# A minibinder for a bacterial NadR/Ttd14 AAA domain

The target is a bacterial NadR/Ttd14 AAA domain-containing protein, possibly just one domain of it. The site combines helical surface with a neighbouring strand and loops, and the binder has 69 residues.

Target sequence: MRLLRVAIIGPESTGKTTLARDLANAYGTTWVHEYSREYLEGLGRPYEERDLAEIARGQIAAEKETTKTADRILFADTNLWVIKIWSEVKYGRCDPFIEEQLHAHRYDLTLLTAADLPWVPDPLRELPDDAARRDLFATYHRCLQEAGVVPSVVRGTGSSRLQSALEAVAKLLDANPCDGE

Starting binder: MPKITRSEAEELRKDPEEEGKLFLEELGIDADDYDPFLYIPKPNAKVGTLFVLANNQAYVQDFEIEEDQ

Structure prediction before any mutation:
Amino acid sequence: MRLLRVAIIGPESTGKTTLARDLANAYGTTWVHEYSREYLEGLGRPYEERDLAEIARGQIAAEKETTKTADRILFADTNLWVIKIWSEVKYGRCDPFIEEQLHAHRYDLTLLTAADLPWVPDPLRELPDDAARRDLFATYHRCLQEAGVVPSVVRGTGSSRLQSALEAVAKLLDANPCDGE
Amino acid sequence: MPKITRSEAEELRKDPEEEGKLFLEELGIDADDYDPFLYIPKPNAKVGTLFVLANNQAYVQDFEIEEDQ
């Protein structure tokens, strides 16, 4: 049976983690946690450009580990697109390792979260407000289109946000029926 | 690519609701709830992009931005 992979990406403070967890619960499967939070909380110094490659390595490893316990579908809270765009926004460039791995890792569905949720300050996050989050959303969309990836956009708040994502996942599952259904 | 002036782009950025609705109608898209916004990557950018988010999709229209006369 083929494992379907769903990435949840988008600007900071757009509810990616909550959505990944809720989707995994809804489908009786697991989700990949965003590695950057663990990495940055344990760093003990301001992060530098080279830390983004380490975060990418950790994210890849976390996804591989989580794949072992996934059932039919896997939800990833972020992927290398988030790290690439983070690197380009802050440093104007991206480590070749991240680029190489981004092209090697394919997802069956990419959920792009819109900036519907109120901005909430987070000491590990640097982008401050709704206008900046809309600009970053447009950056994500452009980068995905240039790479030939057509995202499904997730909008709304609370239960309507989950419903928006469930509609996109349902289309994916309808297009990939399980054997013996 | 449709053209708008810098001043028209600023007006559209402040109030994109009607243009967003008209764009969806032009595309034949039926959406009860939609979220339009104009993205201009730099203050002097020569291209702006109208995004209209609806039905799990982003519908986009690029505009060439001309300076006011």
């Amino acid at each position: 049976m083929r494992l379907l992979r769903v990435a949840i990406i988008g600007p900071e403070s757009t509810g990616k983690t909550t959505l990944a967890r809720d989707l995994a619960n809804a489908y009786g499967t697991t989700w990949v946690h965003e590695y950057s939070r663990e990495y940055l909380e344990g760093l003990g110094r301001p992060y530098e450009e080279r830390d983004l490659a380490e975060i990418a390595r950790g994210q890849i490893a976390a996804e591989k580990e989580t794949t072992k316990t996934a059932d039919r579908i896997l939800f990833a809270d972020t992927n290398l697109w988030v790290i690439k765009i983070w690197s380009e926004v802050k440093y104007g460039r991206c480590d070749p390792f991240i680029e190489e791995q981004l092209h090697a890792h394919r997802y069956d569905l990419t959920l792009l979260t819109a900036a519907d949720l109120p901005w909430v300050p987070d000491p590990l996050r640097e982008l401050p407000d709704d206008a900046a989050r809309r600009d970053l959303f447009a950056t994500y969309h452009r980068c995905l289109q240039e790479a030939g990836v057509v995202p499904s956009v997730v909008r709304g708040t609370g239960s309507s946000r989950l419903q928006s994502a469930l509609e996109a996942v349902a289309k994916l599952l309808d297009a990939n029926p399980c054997d013996g259904e | 690519m449709p053209k708008i002036t810098r001043s028209e782009a600023e007006e559209l950025r402040k109030d994109p609701e009607e243009e967003g609705k008209l764009f969806l109608e032009e595309l034949g898209i039926d959406a009860d709830d939609y979220d339009p916004f104009l993205y201009i990557p730099k203050p002097n950018a020569k291209v702006g992009t109208l995004f209209v988010l609806a039905n799990n999709q982003a519908y986009v229209q690029d505009f060439e931005i001309e300076e006011d006369q």

Nothing here is measured in a lab: every structure is computed, and every effect is judged from the predicted interface. Each candidate is made from, and compared with, the best design so far, called the incumbent. Residues numbered above 100 belong to the target, and all others named belong to the binder.

## Around target R134, F137 and R155

Does N55D make this binder stickier to the target?

Result: Yes, it is predicted to be stickier. Loop residue N55 has no consistent contact, whereas D55 brushes target V153 and R155, and binder D33 gains a backbone hydrogen bond to R155. A negative charge may suit the arginine's surroundings, although D55 forms no salt bridge. This candidate becomes the incumbent.

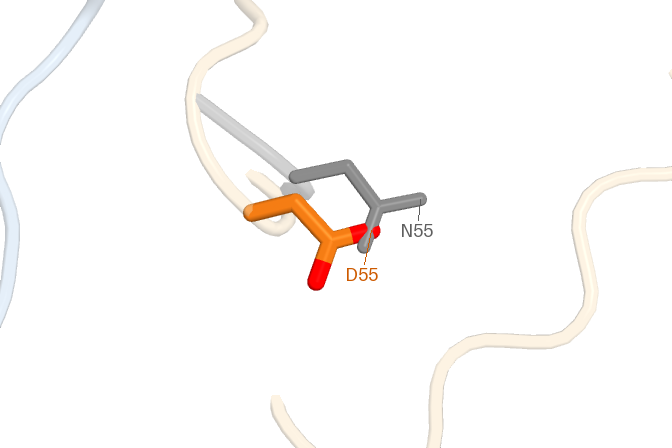
N55D, with no target residue near enough to draw; close-ups show old side chains in gray, new ones in orange and target residues in blue. Dashes in these pictures mark polar contacts in a single prediction; some don't hold up in repeat predictions, and the text doesn't count them.

Is the effect of F37V on affinity positive, negative, or null?

Result: Strongly negative, as predicted. F37, on the binder's second strand, rests against target R134 and F137. With valine there is no reliable pose, plausibly because the short side chain cannot cover the surface the ring does.

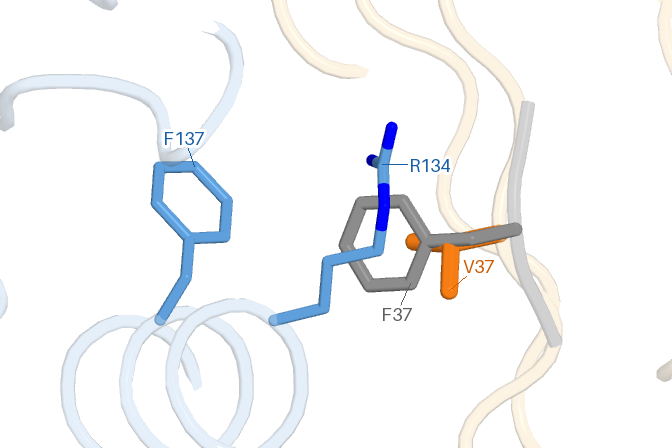
F37V overlaid on the earlier pose, with target R134 and F137.

Does D35E improve complementarity at the interface?

Result: No, predicted binding worsens sharply. D35, also on the second strand, forms a salt bridge with target R134 while lying near the like-charged D116. Glutamate keeps the charge but gives no trustworthy pose, suggesting that the carboxylate's exact reach matters.

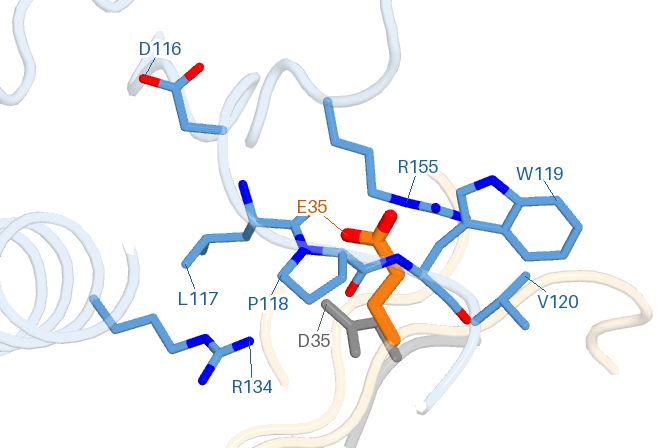
D35E near target D116, W119, R134 and R155.

Is binding lost with L53R?

Result: Yes, modelled binding declines steeply. L53, on the third strand, lies against target F137, and the arginine variant cannot be placed with confidence. A long, charged side chain probably suits this nonpolar contact poorly.

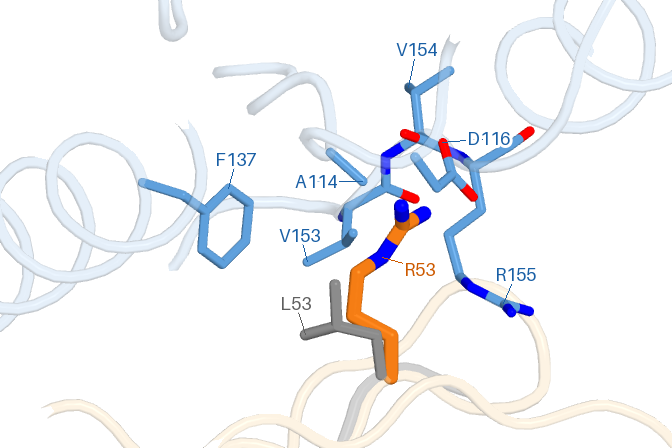
L53R superimposed on the earlier pose, among target A114, F137, V153 and R155.

Does D55F make the binder stickier?

Result: No, it is predicted to be far less sticky. D55 only grazes target V153 and R155, yet phenylalanine leaves the pose uncertain. Such light contacts do not explain the drop; lost charge or a disturbed loop might.

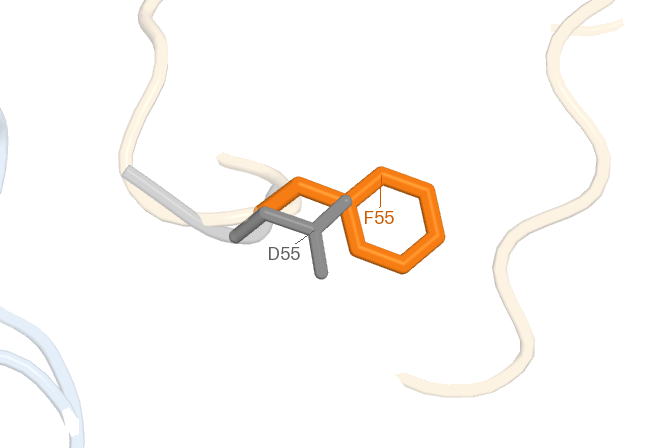
D55F overlaid on the earlier pose, with no target residue close enough to show.

Is the effect of D35L positive, negative, or null?

Result: The computed effect is strongly negative. Leucine removes the like charge near target D116 but cannot form the salt bridge with R134, and no dependable pose emerges. Together with D35E, this suggests a need for both aspartate's charge and its length.

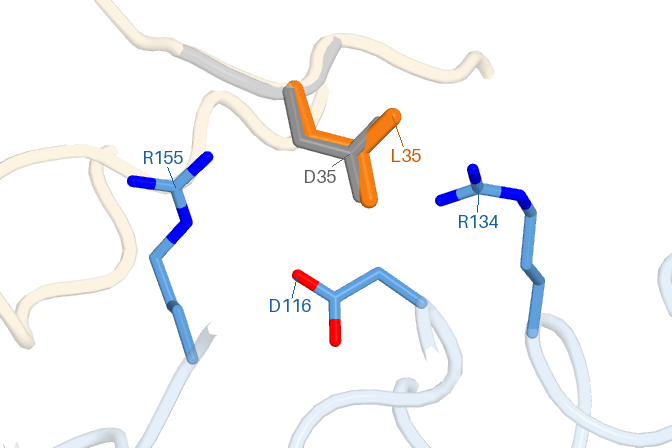
D35L set on the earlier pose, beside target D116, R134 and R155.

Does F37L improve complementarity?

Result: No, predicted binding is much worse. L37 still meets target R134 but loses the contact with F137, and binder D35 loses its salt bridge to R134. Being nonpolar is evidently not enough: the ring may both reach F137 and help position the arginine. The incumbent still carries only N55D.

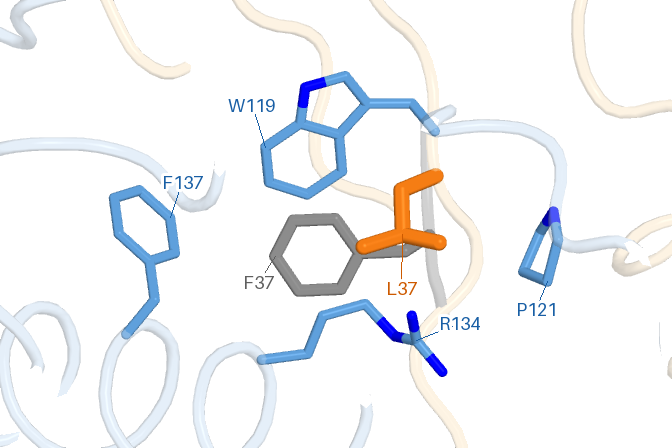
F37L with target W119, P121, R134 and F137.

## The stretch facing target V153

Is binding lost with Q57M and A58E together?

Result: Yes, expected binding falls greatly. On the fourth strand, Q57 lightly touches target V153, and A58 skims H141 and V153. The double mutant has no convincing pose. Glutamate may crowd a space suited to alanine, but neither mutation is tested alone.

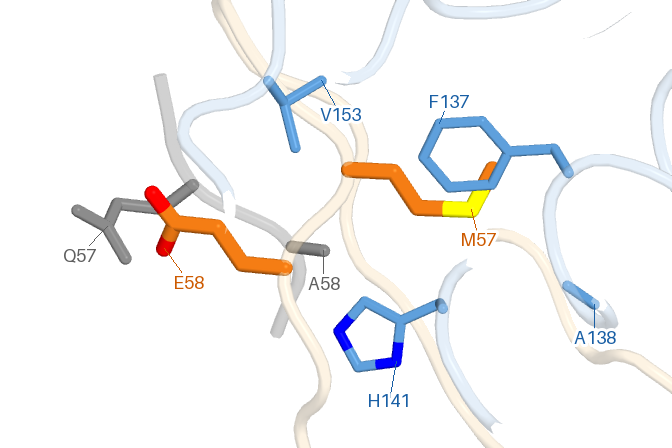
Q57M and A58E overlaid on the earlier pose, with target F137, A138, H141 and V153.

Does N56M make the binder stickier?

Result: No, it is far less sticky in the prediction. Loop residue N56 pairs backbone to backbone with target V153, while its side chain hydrogen-bonds to the backbones of V153 and S164 and to the S164 side chain. Methionine cannot reproduce the amide's bonds, which probably explains why no reliable pose is found.

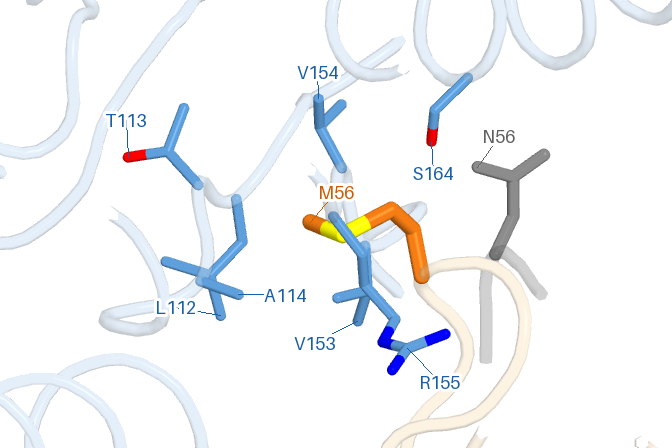
N56M superimposed on the earlier pose, near target V153, R155 and S164.

## The binder's strands and their edges

Is the combined effect of D35A and F51L positive, negative, or null?

Result: The predicted effect is strongly negative. A35 contacts target W119 in place of the salt bridge to R134. On the third strand, F51 covers F137, A138 and H141, whereas L51 no longer reaches F137. The binder shifts, and its N56 loses the hydrogen bond to the S164 backbone. The other substitutions at position 35 make D35A a suspect, but F51L may contribute too.

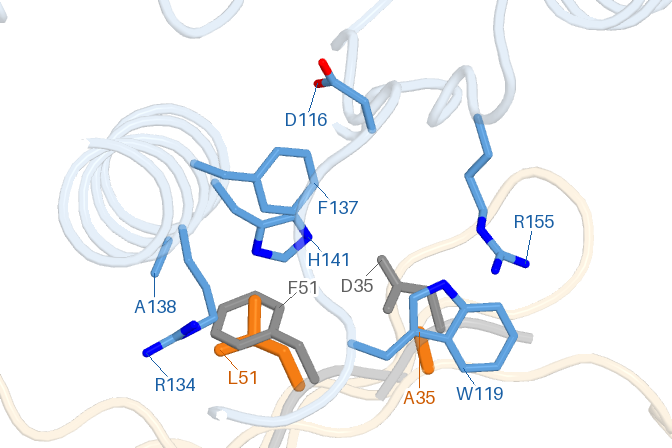
D35A and F51L with target W119, R134, F137, A138 and H141.

Does Q57Y improve complementarity?

Result: Yes, modelled binding improves. Y57 keeps glutamine's light touch on target V153 and also grazes V150. The ring may add a little nonpolar cover or favor the strand conformation, though these faint contacts do not settle the reason. The new incumbent carries N55D and Q57Y.

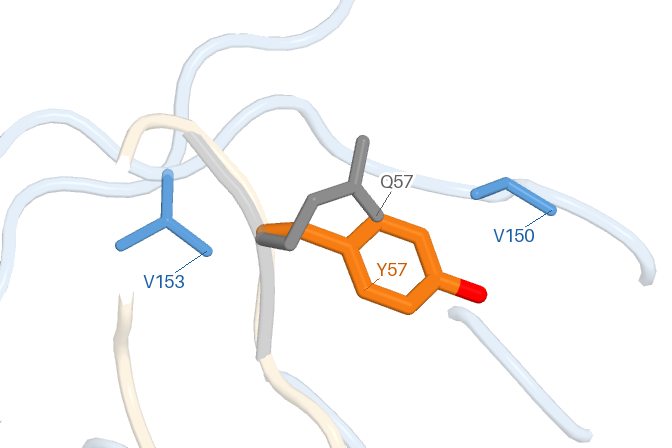
Q57Y beside target V150 and V153.

Is binding lost with F37Y and Y39F together?

Result: Yes, predicted binding drops sharply. F39, on the second strand, lies against target D135 and A138 just as Y39 does. Y37 keeps R134 but loses F137, as does binder F51. The added hydroxyl at position 37 may disrupt the aromatic packing, but the pair does not isolate it.

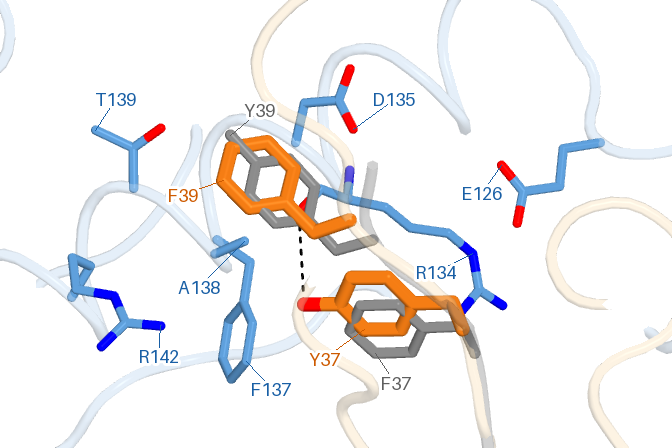
F37Y and Y39F with target R134, D135, F137 and A138.

Does L53H make the binder stickier?

Result: No, it is expected to be much less sticky. Replacing the leucine that sits against target F137 again leaves no dependable pose. Histidine and arginine differ in shape but are both polar, so this position seems to favor a nonpolar side chain.

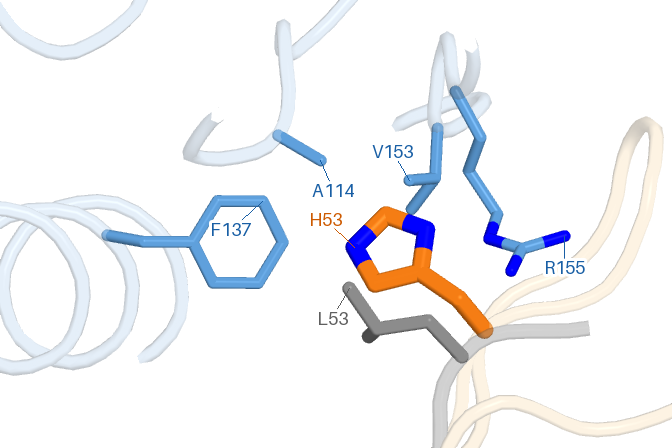
L53H set on the earlier pose, near target A114, F137, V153 and R155.

Is the combined effect of Y34F and F51Y positive, negative, or null?

Result: The computed effect is positive. Loop position 34 just brushes target R155 with either ring, and Y51 keeps phenylalanine's contacts with F137, A138 and H141. The unchanged contacts do not explain the gain, and neither mutation can claim it alone. Both join N55D and Q57Y in the incumbent.

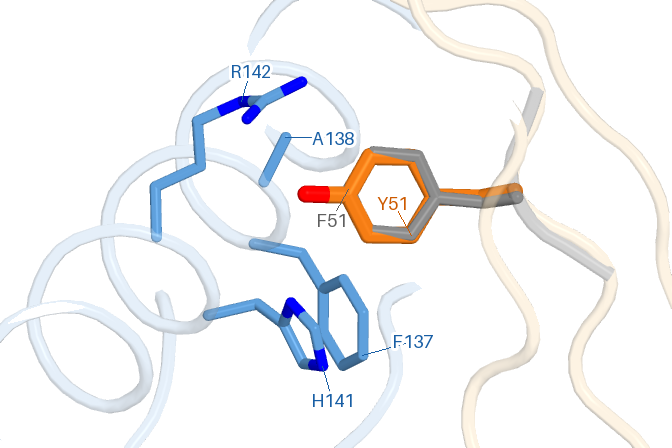
F51Y against target F137, A138, H141 and R142.

## The loops near target R155 and the adjoining strand

Does D55Y improve complementarity?

Result: No, predicted binding worsens greatly. Tyrosine replaces the aspartate that skims target V153 and R155, and the pose becomes uncertain, as it does with phenylalanine. Since asparagine is tolerated and aspartate does better, this loop appears to prefer a small polar residue, ideally an acidic one.

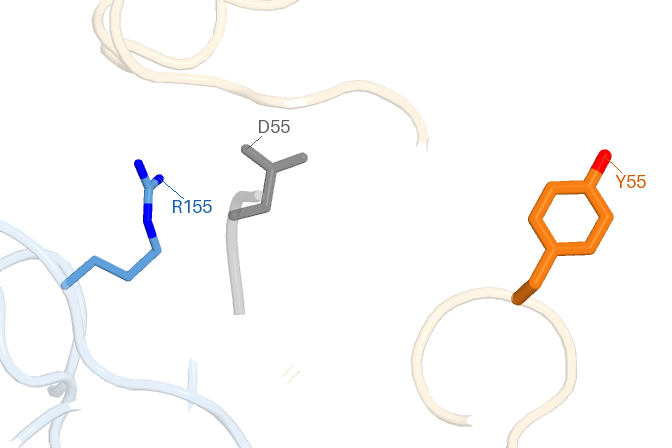
D55Y overlaid on the earlier pose, near target R155.

Is binding lost with D33W and F37L together?

Result: Yes, modelled binding declines severely, and no reliable pose remains. Tryptophan cannot make loop residue D33's salt bridge with target R155, and leucine replaces the ring that meets R134 and F137. F37L is already very damaging alone, so the cost of D33W is unknown.

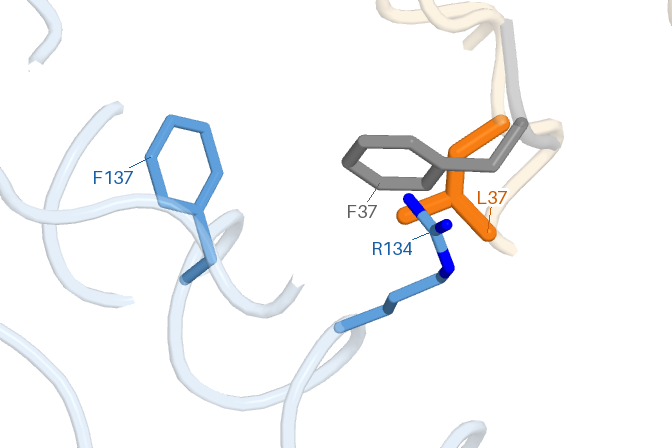
F37L superimposed on the earlier pose, with target R134 and F137.

Does combining F34Y with F37L make the binder stickier?

Result: No, it is predicted to be far less sticky, and it cannot be placed with confidence. F34Y restores the original tyrosine at the fringe of target R155. F37L again removes the ring from R134 and F137 and could account for the drop, so this says little about position 34.

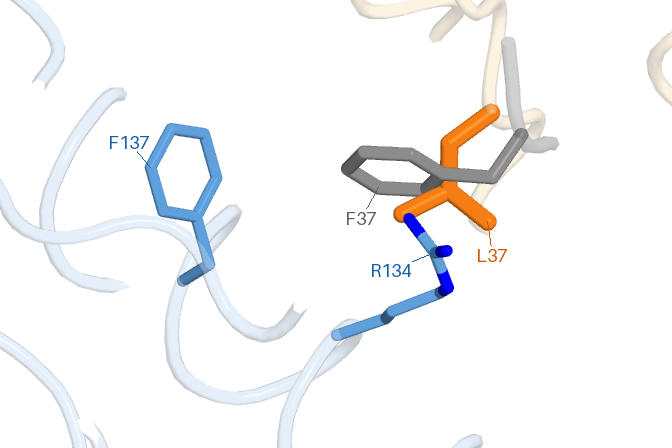
F37L set on the earlier pose, beside target R134 and F137.

## What this target wants

The best design carries Y34F, F51Y, N55D and Q57Y. Its predicted binding is far better than the starting binder's, and its interface is modelled with confidence.

Final binder: MPKITRSEAEELRKDPEEEGKLFLEELGIDADDFDPFLYIPKPNAKVGTLYVLADNYAYVQDFEIEEDQ

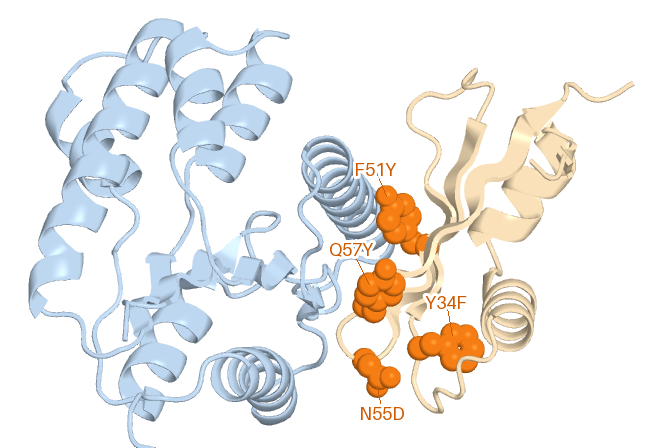
The final complex, with the target in pale blue, the binder in pale orange and side chains that differ from the start as orange spheres.

The predictions favor a nonpolar core around target F137: phenylalanine at binder position 37, leucine at 53 and an aromatic ring at 51 that also covers A138 and H141. Y39 extends the packing to D135 and A138, and A58 rests against H141.

Around that core they favor short polar side chains: aspartate at 35 for target R134, asparagine at 56 for V153 and S164, and aspartate at 55. Tyrosine is preferred to glutamine at 57. The final model also has salt bridges from D33 to R155 and from D62 to R142, and a hydrogen bond from T49 to R142, although none is tested in isolation.

The predictions argue against smaller aliphatic residues at 37, polar residues at 53, aromatic rings at 55, lengthening or neutralizing the aspartate at 35, and giving up the amide at 56.